# Nanobody design against a Moritella metal-binding protein

The target is a metal-binding protein from Moritella, or possibly one domain of it: MTESIHGREIVALLAAQSQGMKEAELLNLIGKQFPQDLFHTCKIKGMDKAQILANMMTKGRIVEKNSVLVAETSCGCKNK

The starting nanobody, numbered sequentially along its chain: QVQLVESGGGLVQAGGSLRLSCAASGITSSIYRMGWYRQAPGKERELVAGIIAFNGGTYYADSVKGRFTISRDNAKNTVYLQMNSLKPEDTAVYYCAARLYNNYEDLYWGQGTQVTVSS

Modelled complex:
């Protein structure tokens, strides 16, 4: 069975970049790190890399600032 | 491969409302997210709101949460921005943008529509 990757792993990849990443660069990195291209959250299964990235934006975990994406670790999220 | 045409901008008093529309044409099945950006004079273009294609989830800049609502009509590939409780600081050119599955490198942009909020 192809292992599905939780969206928190995408947030963690981006968080390691101190100045964020452009969306295309992040999608390429996700594809290299997780070549199975299968992602989930607690509520949604069966997402590809573009879908999980967009879903993390809807959850406020990834935000767009100054033309790059940055990870958001505000107090409003579950403690990781 | 995709064209975006905005409409609905104009002059409105503070506290008023305005509704922007963005009609997408071309190979629209490749769009994975669409959104609205704005650029005030002397400022960088900033995200206002976005909507993801596969499930309709939405996200907003902190400055517009609770006042603006993004929505879509899938039958026409049209995205709307309902702007309520407008403030002078919302004055900007508003741009529709799309990101495509087949070309992550480029955002596709519309021509822009001016929104002016007078006090």

All structures here are computer models, and every effect on binding is predicted from them rather than measured.

## CDR2 and the neighboring loops

The binder's Y59, in CDR2, rests against the target's M57 and T58, and its Y101, in CDR3, against A50. What happens when Y59T and Y101L replace both rings? The pair is computed to be strongly unfavorable, so the starting design remains the reference, the best so far and the base for new edits. The variant cannot be placed reliably on the target. Lost aromatic surface is a plausible cause, though either edit could be responsible.

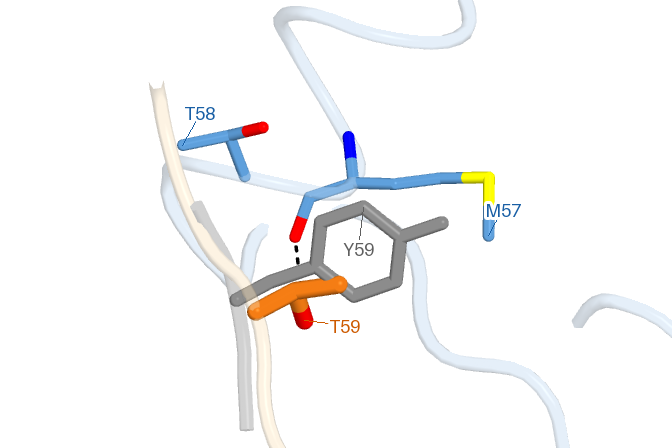
Y59T beside the target's M57 and T58, with the old side chain gray, the new one orange and target residues blue. Here and below, any dashes link polar atoms that lie close in one sampled model; some don't hold up in repeat predictions, and the text doesn't count them.

In CDR2, the binder's N55 grazes the target's I44 and N55, while the binder's T58 grazes the target's own T58. How do N55D and T58M fare on the binder? Together they are computed to be unfavorable. Both new residues make the same faint contacts as before, so the added charge and bulk find no new partner, and the contacts leave the decline unexplained.

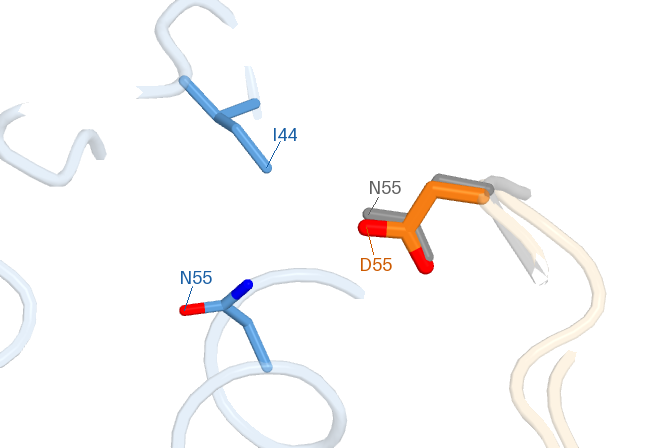
The binder's N55D with the target's I44 and N55.

The binder's Y32, in CDR1, hydrogen-bonds to the target's E23 and leans on A50. What if Y32D is combined with Y59L, at the ring covering the target's M57 and T58? This round is computed to be very unfavorable, with no dependable binding pose. Aspartate would bring a negative charge toward E23, and leucine lacks a flat face; either could do harm.

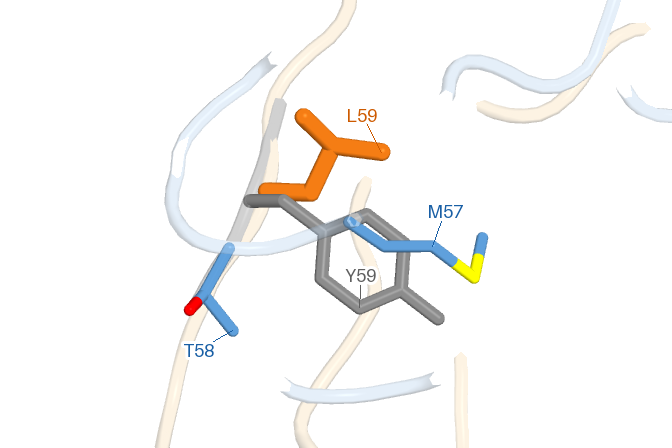
Y59L near the target's M57 and T58, with the variant laid onto the earlier design's pose.

The binder's G57, in CDR2, only brushes the target's T58. What does G57T do there? On its own it is computed to be strongly unfavorable, and the model no longer settles on an arrangement for the complex. Glycine may matter because it leaves room or allows a backbone turn that threonine resists.

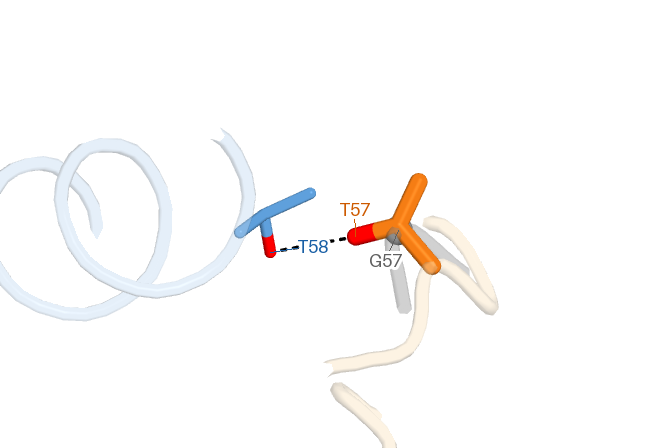
G57T next to the target's T58.

Back at the binder's N55, lightly touching the target's I44 and N55, how does a nonpolar side chain do in N55V? The edit is computed to be unfavorable. Valine still skims I44, but the binder's R33 loses its salt bridge to the target's E64, and its Y104 leaves A24. Such distant losses suggest a small shift of the whole nanobody.

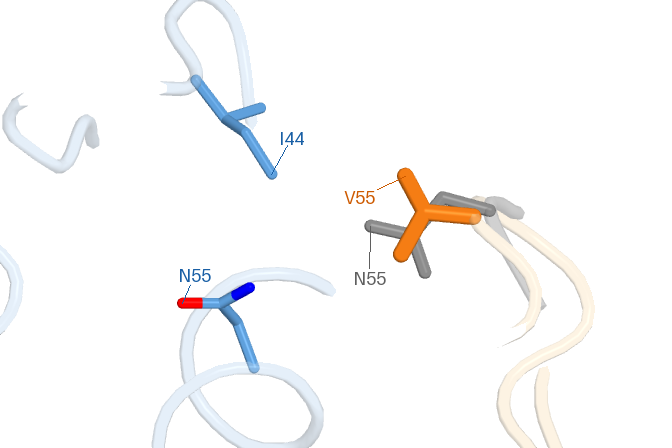
The binder's N55V with the target's I44 and N55.

The binder's F54, in CDR2, lies against the target's M47 and Q51, and its Y104, in CDR3, covers A24, L27 and K49. What follows from making both polar with F54N and Y104D? The result is computed to be highly unfavorable, and no trustworthy pose emerges. Small polar groups probably cover M47 and L27 poorly, though the two effects cannot be separated.

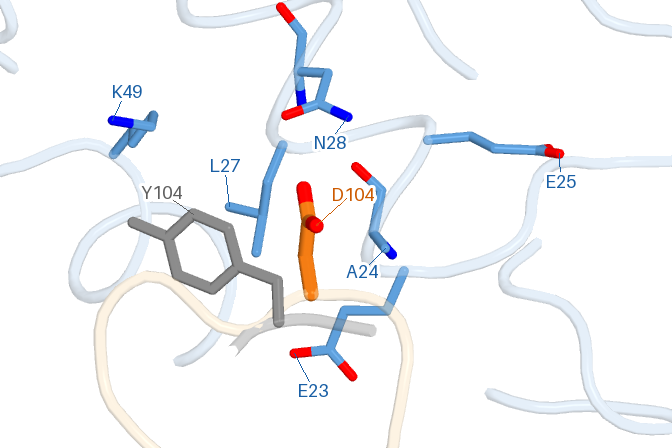
Y104D, laid onto the earlier design's pose, near the target's A24, L27, N28 and K49.

The binder's R99, in CDR3, lies along the target's E23 and forms a salt bridge with it. How does R99N fare alongside Y59Q, at the ring over the target's M57 and T58? These edits are computed to be strongly unfavorable, leaving the binding position uncertain. The neutral amides give up both a charge pair and a broad packing surface, and either loss may count.

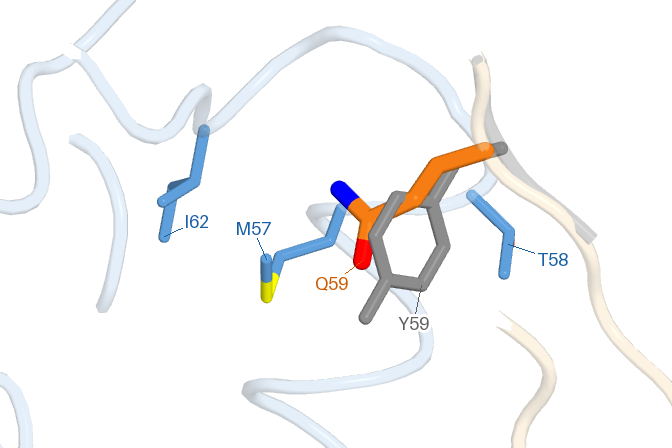
Y59Q, laid onto the earlier design's pose, with the target's M57, T58 and I62.

## CDR3 and CDR1

The binder's E105, in CDR3, just reaches the target's A24 and N28. What does E105Y make of that position? It is computed to be favorable, and this design becomes the reference. Y105 settles against A24 and L27, taking over from the binder's Y104, while its Y101 gains a hydrogen bond to the target's K49. A ring probably suits this nonpolar patch of helix better than a carboxylate, which is costly to strip of water.

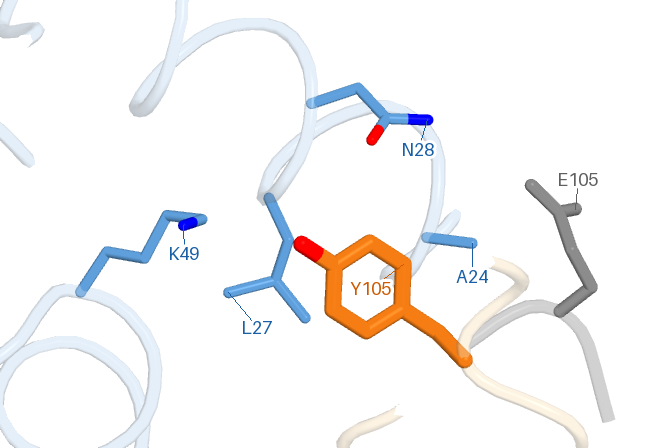
E105Y with the target's A24, L27, N28 and K49.

The binder's Y32 both bonds to the target's E23 and touches A50. What is the effect of Y32L alone? A large, unfavorable change is computed. Leucine keeps the A50 contact but cannot hydrogen-bond to E23. The binder's Y101 trades its bond to K49 for one to Q51, and its Y104 meets A50, while its R33 loses the E64 salt bridge and its Y105 leaves L27. The tyrosine's bond to E23 may help hold the whole interface in register.

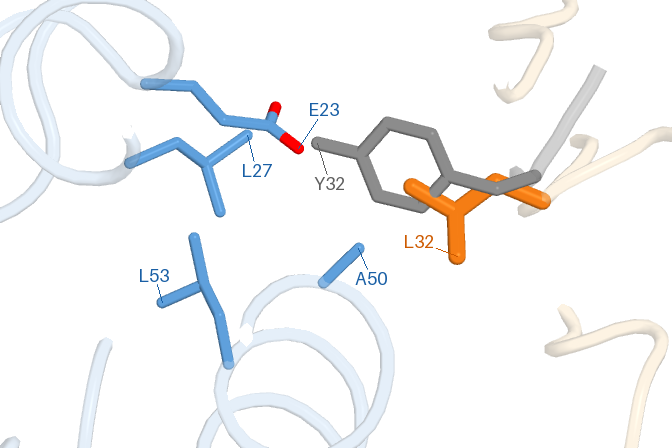
Y32L with the target's E23, L27, A50 and L53.

Next door, the binder's R33 forms salt bridges with the target's E23 and E64 and rests on M57. What if R33Y accompanies Y32L, which removes the tyrosine touching E23 and A50? This too is computed to be strongly unfavorable, now without a reliable pose. Y32L is already costly alone, so the share due to R33Y is unclear, although tyrosine cannot balance the glutamates' charge.

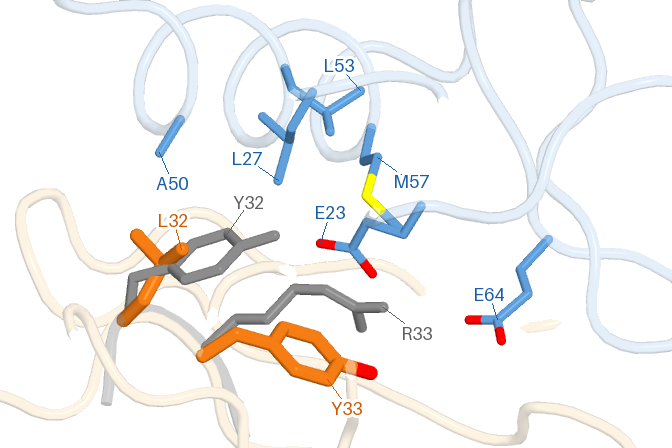
Y32L and R33Y, laid onto the earlier design's pose, near the target's E23, A50, M57 and E64.

The binder's R99 offers the target's E23 both packing and a positive charge. How does lysine compare, in R99K? The swap is computed to be unfavorable. The salt bridge survives, but the close packing goes. The binder's Y104 picks up L27 and A50, while its R33 loses the bridge to E64, its Y101 the bond to K49 and its Y105 the contact with L27. Charge alone seems insufficient, and side-chain shape may influence how CDR3 sits.

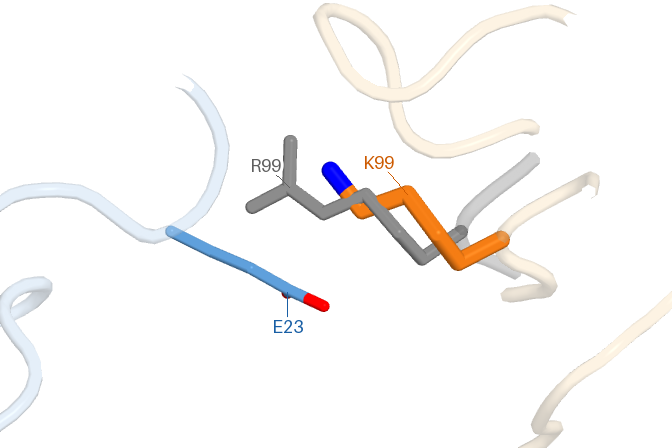
R99K beside the target's E23.

## Around the target's M57 and E23

The binder's Y59 spreads over the target's M57 and T58. What happens when Y59F removes only its hydroxyl? Even this small edit is computed to be unfavorable. Phenylalanine keeps both contacts, but the binder's R33 comes away from M57. The hydroxyl may help position neighboring side chains, though it shows no hydrogen bond to the target.

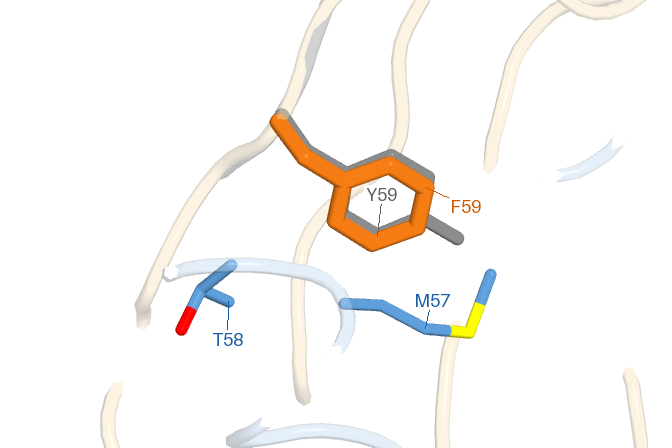
Y59F with the target's M57 and T58.

The binder's T28, in CDR1, has no lasting contact with the target, whereas its R99 is paired with E23. What do T28I and R99H do together? The combination is computed to be favorable and becomes the reference. I28 makes no steady contact either, and H99 only grazes E23. The binder's Y104 now lies against A24, L27 and K49, while its Y105 leaves L27 and its Y101 loses the bond to K49. Repacking of CDR3 or an indirect effect of I28 may offset the lost salt bridge, but neither edit can be credited alone.

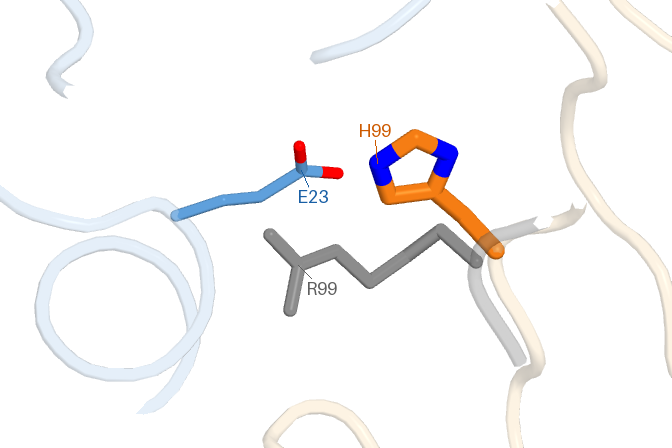
R99H beside the target's E23.

In this reference, the binder's Y32 bonds to the target's E23 and presses against both E23 and A50, and its G57 skims the target's T58. Where do Y32F and G57H lead? They are computed to be very unfavorable, and the model cannot seat the nanobody with any certainty. Phenylalanine lacks the hydroxyl for E23, and histidine adds bulk where threonine already fared badly, so both are suspects.

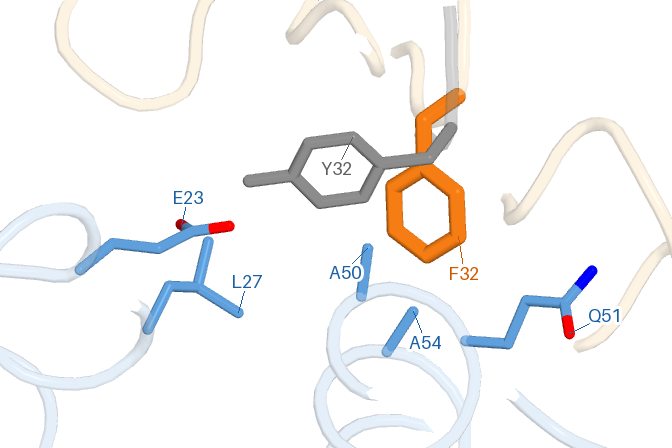
Y32F, laid onto the earlier design's pose, with the target's E23, L27, A50, Q51 and A54.

The binder's G57 and Y59 both face the target's T58, with Y59 also covering M57. What about shifting bulk between them through G57Q and Y59V? The computed effect is strongly unfavorable, again with no settled pose. Filling the glycine site and shrinking the tyrosine may each disturb the fit of CDR2 against this helix.

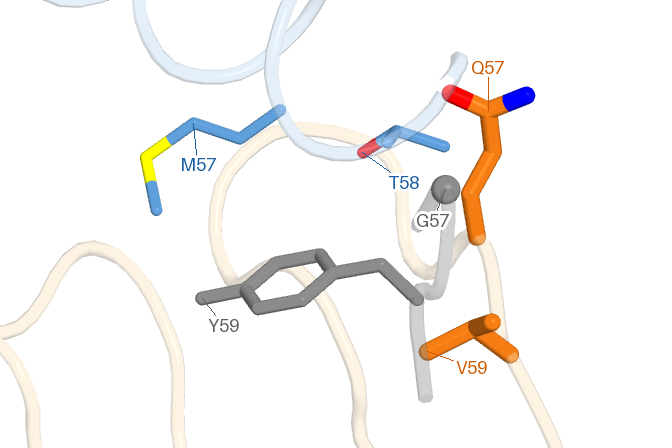
Y59V and G57Q with the target's M57 and T58.

The binder's H99 scarcely reaches the target's E23, and its D106, also in CDR3, has no steady partner on the target. What comes of H99R with D106S? This round is computed to be favorable, and both edits enter the reference. Arginine restores the packing and salt bridge at E23. The binder's Y101 regains K49 and its Y105 regains L27, as its Y104 withdraws from A24, L27 and K49. S106 stays out of steady contact. The restored charge pair may help, as may removing an acid from a loop that approaches E23, but the two are not separated.

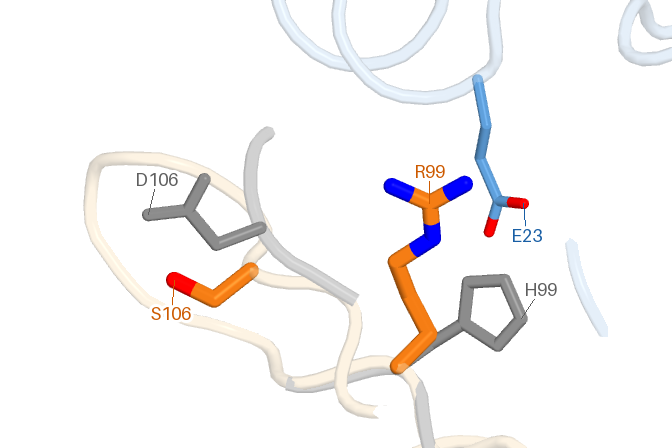
H99R and D106S with the target's E23.

Both the binder's R33 and R99 now pair with the target's E23, and R33 also reaches E64 and M57. What is the result of R33K with R99T? It is computed to be strongly unfavorable, with no credible pose, and the reference stands. Threonine is short and uncharged, and lysine may be unable to span the two glutamates as arginine's broad tip does.

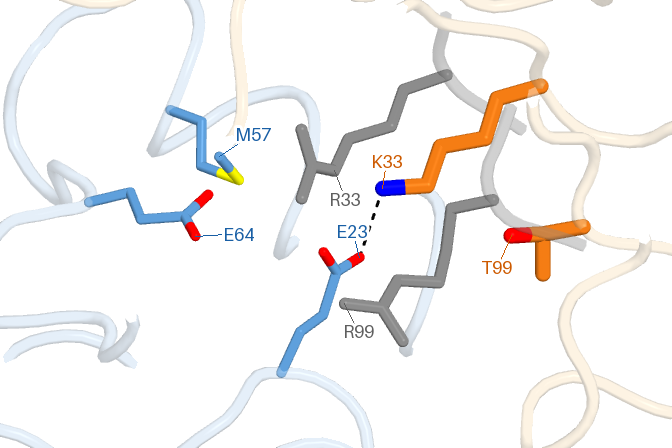
R33K and R99T, laid onto the earlier design's pose, with the target's E23, M57 and E64.

## The whole interface

The best design carries T28I, E105Y and D106S, with arginine back at position 99. It is computed to be much more favorable than the start, and its interface is modelled with confidence: QVQLVESGGGLVQAGGSLRLSCAASGIISSIYRMGWYRQAPGKERELVAGIIAFNGGTYYADSVKGRFTISRDNAKNTVYLQMNSLKPEDTAVYYCAARLYNNYYSLYWGQGTQVTVSS

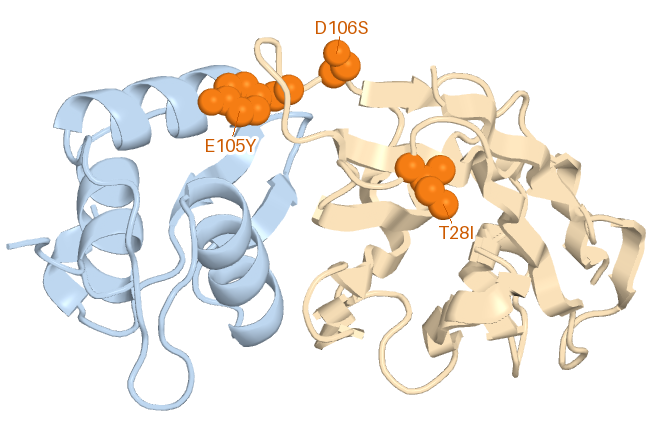
The final complex, with the target pale blue, the binder pale orange and the side chains that differ from the start as orange spheres.

The predictions favor a binder that meets the target's glutamates with positive charges and hydrogen-bond donors. The binder's Y32, R33 and R99 converge on E23, while its R33 and framework Y37 engage E64, with framework L47 alongside. Tyrosine is preferred at 32. Arginine at 99 does better than lysine, although histidine is tolerated in the company of T28I. R33 is never edited alone, so its importance is inferred.

Along the target's helices, the predictions favor large nonpolar or aromatic side chains. The binder's I52 meets A54 and T58, its F54 meets M47, Q51 and N55, and its Y59 covers M57 and T58. In CDR3, Y101 touches the target's D48 and A50 and bonds to K49, while Y105 covers A24 and L27, the only gain traced to a single edit. The binder's I28 and S106 accompany further gains that direct contacts do not explain.

The models argue against adding a side chain at the binder's G57, replacing its N55 with valine, removing the hydroxyl of its Y59, or giving up the hydrogen bond from its Y32 to E23. Paired edits that trade contacting rings for small or polar side chains are also predicted to do badly.